The target is the NarL-family two-component response regulator NreC from Filimonas, possibly a single domain of it: MMDIQVYNRQQRLSRRESEILRLVALGLTSDKIAAQLFVSRRTVENHRANIRRKLDAQNTAGMLHKAMQERLL

The starting binder is a 118-residue nanobody: ELQLVESGGGLVQAGGSLTVSCAASGRALSDFNMGWSRQAPGKERELVAVIESSWIIDYADTVKGRFTISRDNAKNTLYLQMNSLKPEDTAMYYCAAADPQDAFSHYWGQGTQVTVSG

Structure prediction before any mutation:
């Protein structure tokens, strides 16, 4: 019952979010990602938070696990 | 095509101030994330300061409070004001631009040498 309203709708990652996800999977810190992409550390952290939200993950390890399950990596 | 040319480097005594400039041509620098990186001999290049096309600014911890990045859209020029210079700030300083929609499109200038004697 309530089948459509029970399912969480998962948004697609943006191109930038996909780039950042790959860099996180390679083990780069937000500082290193920021330097590589020429953005502020805050911008990187915002993207990482959005990726976690879109993947319904509570931390980086969970995010990477779900990303592997969904073949985003 | 975006082209970047740095100027304003030189020799300065510790505690002094210096401003380096980066003139952009071919495209408006306001369309890019802009920044300054530096490289001392035998060391890796490090990001010193960034100003995003969205106006967000960030600094490396080693320069925060001493360096100020700014841009003048009318002159299509990026600046780095460096105060309270230390010998450790001695490096080649590079102006750089990145397309905010493409992680792999980077443009670099030739660099300008800043030497701080103590």
């Amino acid at each position: 019952m309530m089948d459509i309203q029970v399912y969480n709708r998962q948004q697609r990652l943006s191109r930038r979010e996909s780039e950042i996800l790959r860099l996180v999977a390679l083990g780069l810190t937000s500082d290193k990602i920021a330097a590589q992409l020429f953005v502020s550390r805050r911008t990187v952290e915002n993207h990482r938070a959005n990726i976690r939200r879109k993947l319904d993950a509570q931390n980086t390890a969970g995010m990477l696990h779900k990303a592997m399950q969904e073949r985003l990596l | 095509e975006l082209q970047l040319v740095e100027s304003g480097g030189g020799l300065v005594q510790a505690g002094g101030s210096l401003t380096v400039s980066c003139a952009a041509s071919g495209r408006a620098l306001s369309d890019f994330n802009m920044g300054w990186s530096r490289q001392a001999p035998g060391k890796e290049r490090e990001l010193v300061a960034v100003i995003e096309s969205s106006w967000i600014i960030d600094y490396a911890d080693t320069v925060k409070g001493r360096f100020t990045i700014s841009r003048d859209n009318a002159k299509n020029t990026l600046y780095l004001q460096m105060n309270s210079l230390k010998p450790e700030d001695t490096a080649m300083y590079y102006c750089a631009a990145a397309d905010p929609q493409d992680a792999f499109s980077h443009y670099w200038g030739q660099g300008t040498q800043v030497t701080v004697s103590g």

The site centres on a target loop, F38, V39 and S40, flanked by helical residues including A35, Q36, L37, R41 and T43. Another helical stretch of the target contributes R15, R16, E19, R22 and L23. The starting binder surrounds target F38 with L47, V50, A96, A98 and W108, meets target S40 and R41 with CDR2, and reaches target R16 and E19 with CDR3. Numbering is sequential along each chain and follows no antibody scheme. Nothing has been assayed: all structures and effects on binding are computed predictions.

The first candidate applies G35→R + V50→K to the starting binder, which is the current lead. G35 in CDR1 grazes target F38, while V50 in CDR2 rests against target F38 and V39. Of the two designs, the current lead is predicted to bind far better. The candidate cannot be placed reliably on the target. Long, charged side chains probably suit this hydrophobic patch poorly, though their separate effects are unresolved.

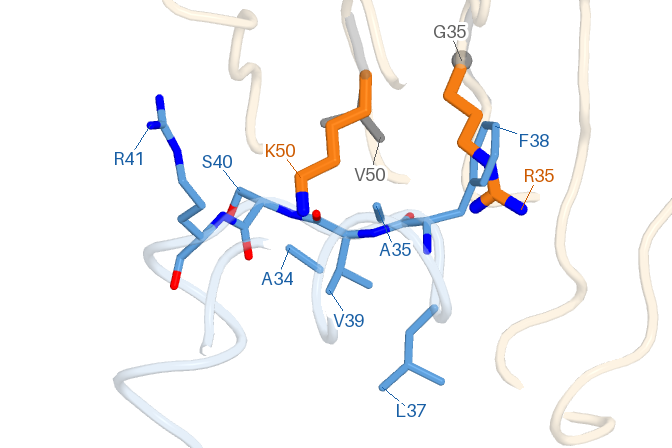
G35→R + V50→K laid onto the lead's pose near target F38 and V39, with old side chains gray, new ones orange and target residues blue. Each close-up shows one of several predicted models, with close polar atoms joined by dashes; the discussion ignores those that don't recur across predictions.

D102→N + H106→N changes CDR3, where D102 sits near the like-charged target E19, and H106 contacts target Q36 and hydrogen-bonds to its backbone. With this pair made, binding would probably improve, and the candidate becomes the current lead. N102 has no steady contact, and N106 keeps the backbone bond. Elsewhere, binder E44 gains a salt bridge to target K32, the Q101 backbone bonds to target R15, and F104 meets target L23. Relief of charge repulsion is a plausible reason, but neither mutation is tested alone.

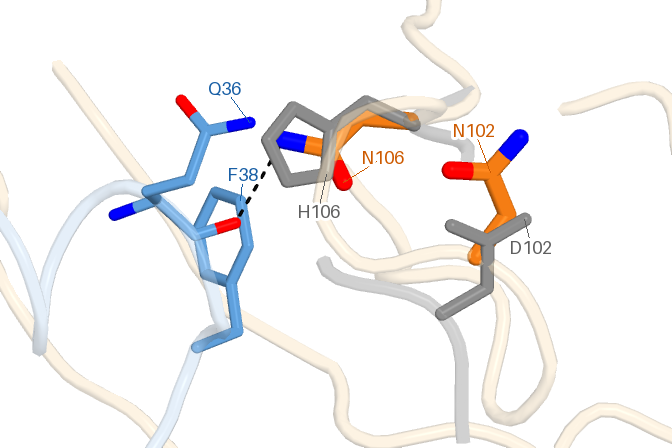
D102→N + H106→N, with the old binder laid onto the new pose beside target Q36 and F38.

G35→I puts a branched hydrophobic side chain where the glycine only brushes target F38. When it is introduced, the complex is predicted to be far weaker. No dependable binding geometry emerges, which suggests that there is too little room beside the aromatic ring, even for a chemically compatible group.

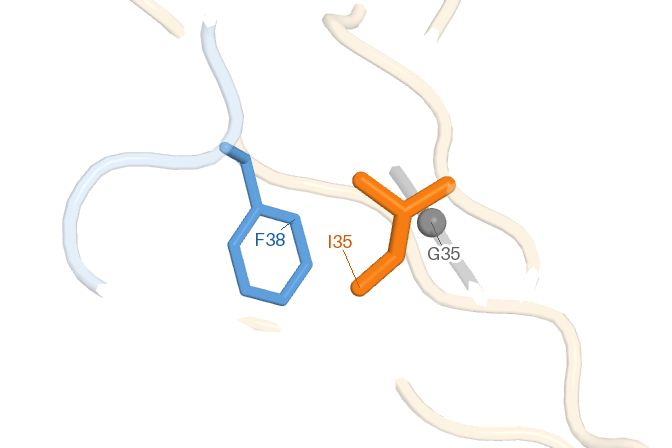
G35→I beside target F38.

G35→F offers an aromatic ring at the same point of slight contact with target F38. The predicted effect on binding is strongly negative, and the binder's placement becomes uncertain. Aromatic rings can stack favorably, but here the added ring may compete for the space that the target's ring occupies.

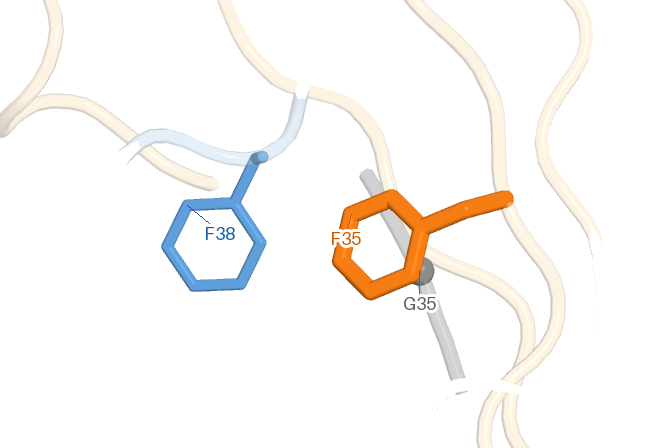
G35→F shown with target F38.

D58→L replaces a CDR2 aspartate that lies against target S40 and holds target R41 through a salt bridge and a hydrogen bond to its backbone. This is likely a major setback for predicted binding. The candidate has no reliable pose. Leucine is roughly similar in shape but can make neither polar interaction, so the carboxylate is probably what matters.

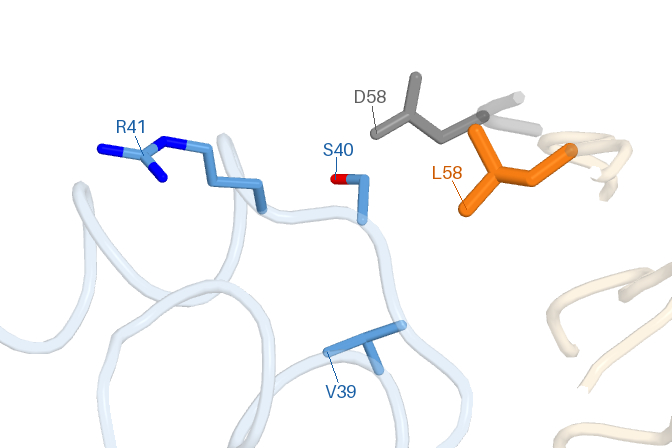
D58→L next to target V39, S40 and R41.

G35→W + A98→F enlarges two small residues: G35, at the edge of target F38, and A98 in CDR3, which now contacts target L37 and F38. Against this target, the candidate is predicted to be a far worse binder than the current lead. No trustworthy complex results. Crowding around target F38 is a reasonable inference, and either ring could contribute.

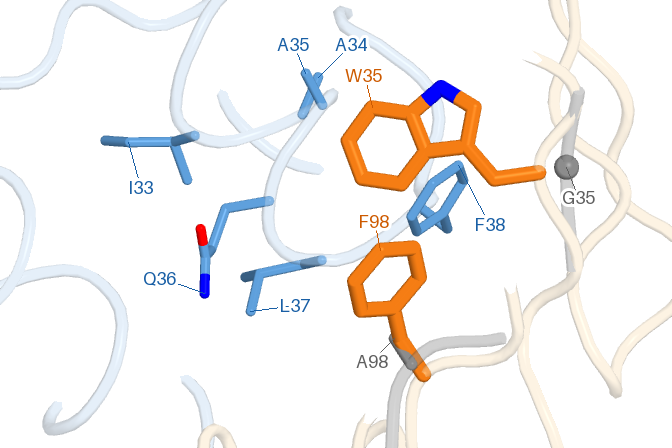
G35→W + A98→F laid onto the lead's pose along target I33 to F38.

G35→D tries a short acidic side chain in place of the glycine that skims target F38. Between this candidate and the current lead, the prediction favors the lead by a wide margin. The binder finds no well-defined position. Besides taking up space, a carboxylate here would probably lose water without gaining a charged partner.

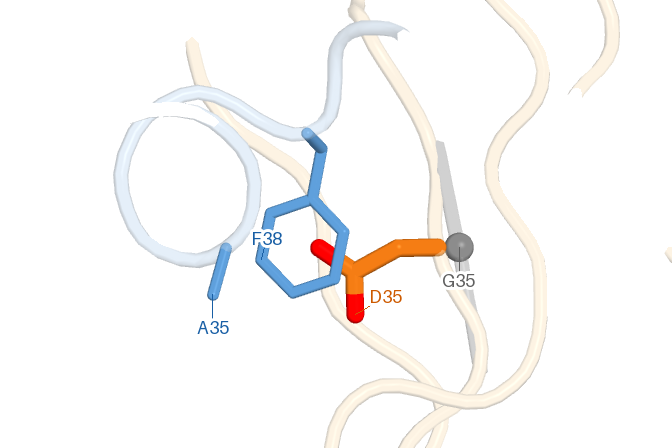
G35→D laid onto the lead's pose near target A35 and F38.

A98→N puts a small amide where alanine contacts target L37 and F38. With this mutation, binding would probably improve, and it is carried forward in the current lead. N98 stays against target L37 and hydrogen-bonds to target R16, while binder N33 picks up target V39. The position seems to border both hydrophobic and polar surface, where a compact hydrogen-bonding group can do more than a methyl.

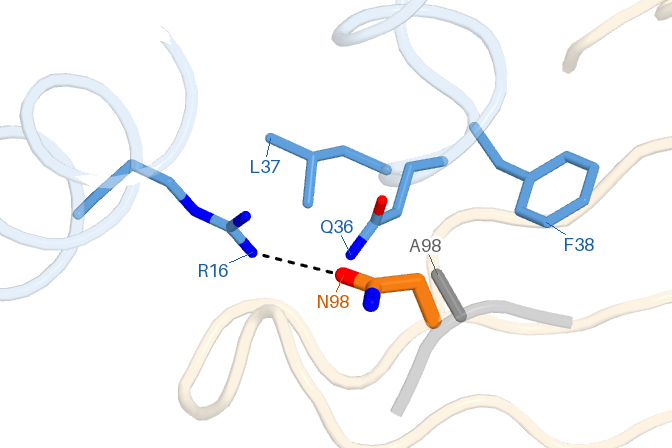
A98→N among target R16, Q36, L37 and F38.

N33→F alters a CDR1 residue that sits against target F38 and V39. Once it is introduced, the modelled complex is much weaker. F33 retains those contacts and also reaches target R16, so the contacts alone do not explain the loss. Touching more of the target does not guarantee a better fit.

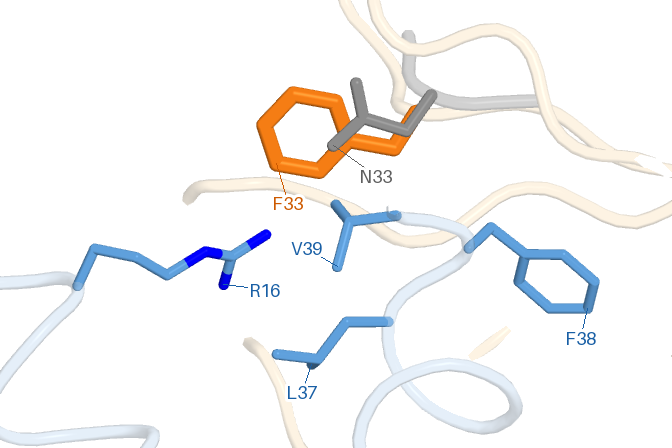
N33→F with target R16, L37, F38 and V39.

G35→W now comes alone, replacing the glycine's glancing contact with target F38. Its computed effect on binding is sharply negative, with no credible pose. Tryptophan is therefore damaging in this lead even without phenylalanine at binder position 98, probably because the indole has nowhere to fit.

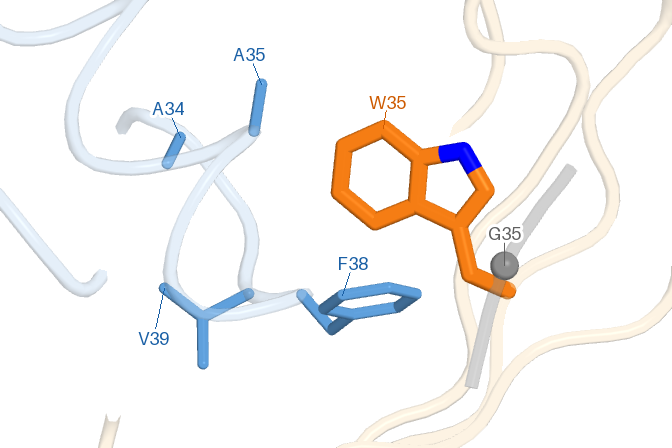
G35→W near target A34, A35, F38 and V39.

I56→S shortens a CDR2 residue that lightly touches target S40 and T43. The mutation is likely a setback, with weaker binding predicted. S56 has no steady target contact. Binder N33 gains a hydrogen bond to the backbone of target L37, but F104 loses target R22. Isoleucine may help to seat the binder more than its slight contacts suggest.

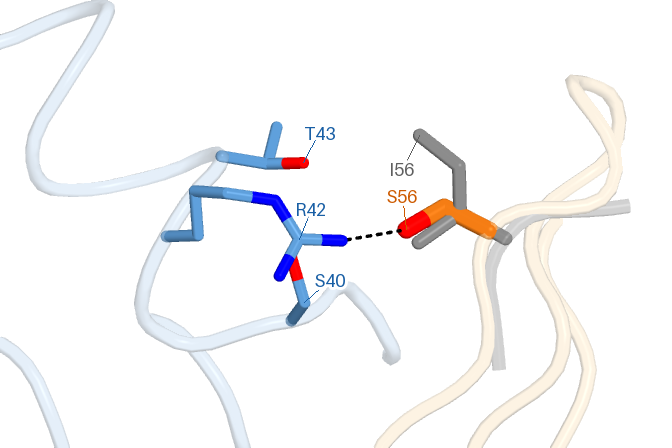
I56→S beside target S40, R42 and T43.

A103→Q + N106→L changes two CDR3 residues. A103 lies against target E19 and bonds to it through the binder backbone, while N106 bonds to the backbone of target Q36. The candidate is expected to bind the target far less well than the current lead. Q103 keeps contact with target E19 and bonds to target R22, L106 meets target F38, and F104 loses target L23. The new contacts apparently fail to repay the lost ones, though neither mutation can be singled out.

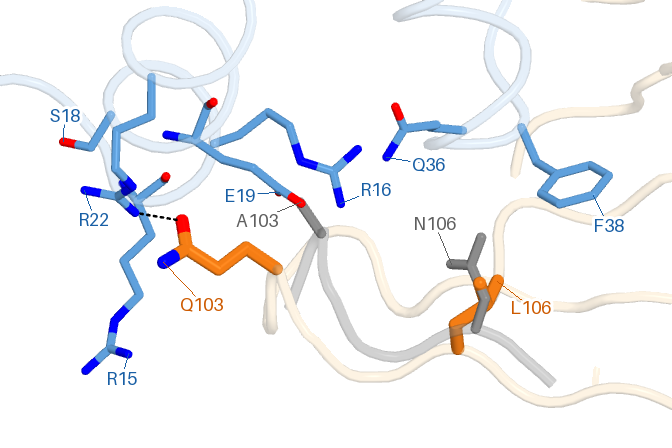
A103→Q + N106→L with target E19, R22, Q36 and F38.

F104→W enlarges the CDR3 ring that rests on target R22 and L23. Of the candidate and the current lead, neither is the clearly better predicted binder, so F104 stays. W104 makes only faint contact with target R22. Since reduced contact costs little, the exact fit of this ring may be of secondary importance.

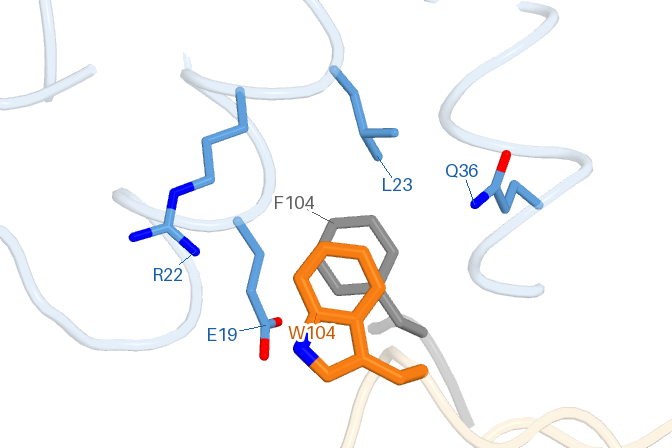
F104→W near target E19, R22, L23 and Q36.

G35→M places a flexible, unbranched side chain where glycine just reaches target F38. If it were adopted, binding would probably be severely compromised. The prediction settles on no reliable arrangement, suggesting that flexibility cannot make up for added volume here.

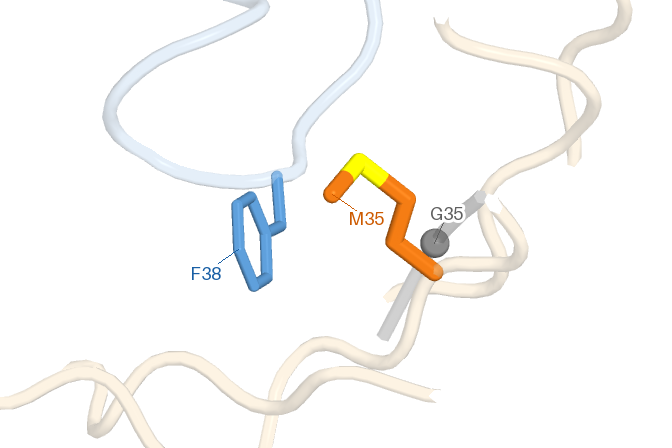
G35→M next to target F38.

A96→N + F104→Q puts amides at two hydrophobic CDR3 contacts, A96 against target F38 and F104 against target R22 and L23. When both are introduced, the predicted complex is far weaker. Its geometry is too uncertain to assign contacts. A larger polar group may disturb the pocket for target F38, and losing the ring at binder position 104 may also matter; the pair leaves this open.

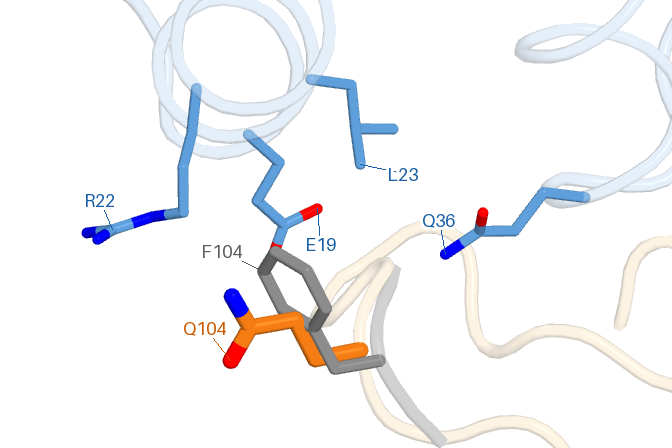
F104→Q, from the A96→N + F104→Q candidate, with target E19, R22, L23 and Q36.

Q101→S trims a CDR3 residue whose backbone hydrogen-bonds to target R15. The predicted effect is about neutral, and the current lead is kept. S101 makes the same bond, although binder F104 loses contact with target R22. This tolerance fits an interaction that does not need the glutamine side chain.

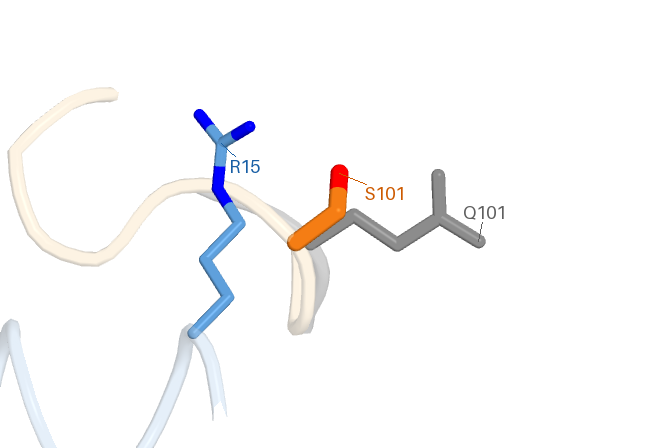
Q101→S beside target R15.

G35→L substitutes leucine for the glycine bordering target F38. It is likely a large setback for modelled binding, and no convincing pose is found. Leucine branches farther from the backbone than isoleucine, so the shared result points to volume more than to a particular shape.

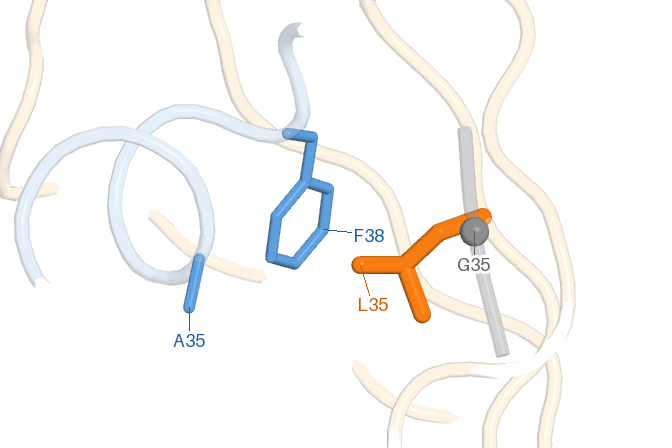
G35→L with target A35 and F38.

Q101→D places a negative charge on the residue whose backbone bonds to target R15. For this target, the candidate is a better predicted binder than the current lead and replaces it. D101 itself only grazes target R15. Binder N98 now bonds to the backbone of target Q36 instead of to target R16, the F104 backbone bonds to target Q36, and N106 contacts target F38. The A103 backbone loses its bond to target E19. Since serine is neutral here, the gain may reflect attraction to the nearby target arginines or a resettling of CDR3, although D101 shows no salt bridge.

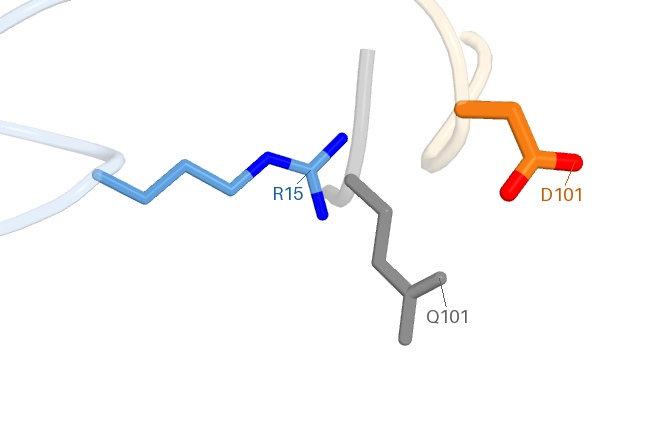
Q101→D near target R15, with the old binder laid onto the new pose.

I56→F + S105→A changes two marginal contacts, I56 in CDR2 near target S40 and T43, and S105 in CDR3 near target Q36. Of the two designs, the current lead is by far the better predicted binder. F56 lies against target S40, and A105 has no steady partner. Binder D58 loses its bond to the backbone of target R41. Binder N98 and F104 lose their bonds to target Q36, while N98 and A103 regain theirs to target R16 and E19, respectively. Both loops seem to shift, and either mutation could be responsible.

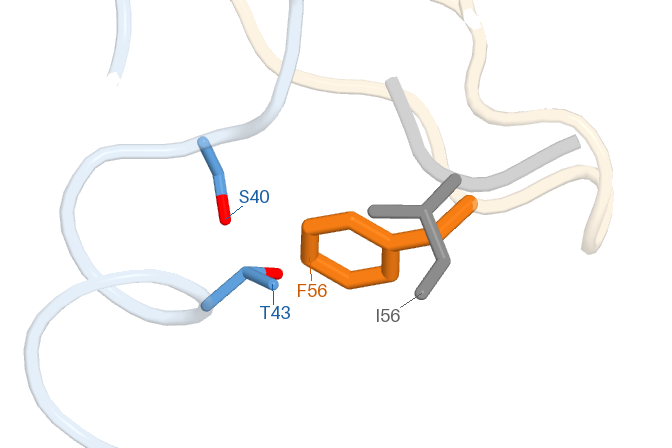
I56→F, from the I56→F + S105→A candidate, beside target S40 and T43.

The best design overall carries A98→N + Q101→D + D102→N + H106→N: ELQLVESGGGLVQAGGSLTVSCAASGRALSDFNMGWSRQAPGKERELVAVIESSWIIDYADTVKGRFTISRDNAKNTLYLQMNSLKPEDTAMYYCAANDPDNAFSNYWGQGTQVTVSG

It is predicted to bind far better than the starting binder, with moderate confidence in the modelled interface.

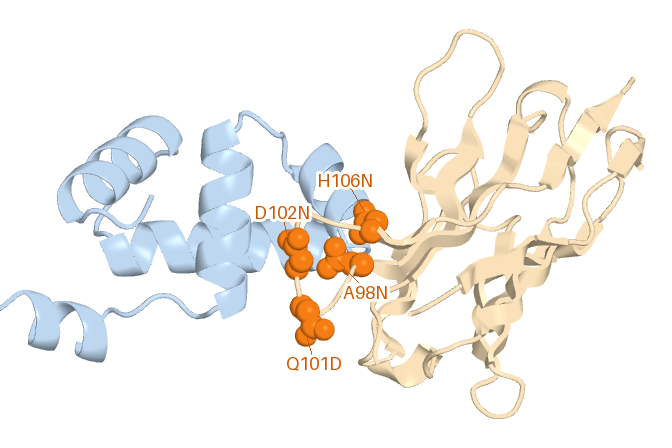
The whole final complex, with the target pale blue, the binder pale orange and side chains that differ from the start as orange spheres.

The predictions favor a binder that encloses target F38 without crowding it. Binder L47, V50, A96 and W108 supply the hydrophobic lining, with N33 and N106 alongside. Binder position 35 is best left as glycine, since every replacement tried fares far worse, and position 33 prefers asparagine to phenylalanine. In CDR2, the favored design keeps E52 and D58 for hydrogen bonds to target S40, R41 and T43, and retains I56. Framework E44 adds a salt bridge to target K32.

In CDR3, the predictions favor compact polar residues: N98, D101, and the pair N102 and N106. The loop holds target Q36 through hydrogen bonds involving the backbone of one partner or the other, while A103 lies against target E19 and position 104 accepts phenylalanine or tryptophan. The clearest things to avoid are added bulk beside target F38 and loss of the carboxylate at binder position 58. An acidic residue close to target E19 is also suspect, although that evidence comes from a paired mutation.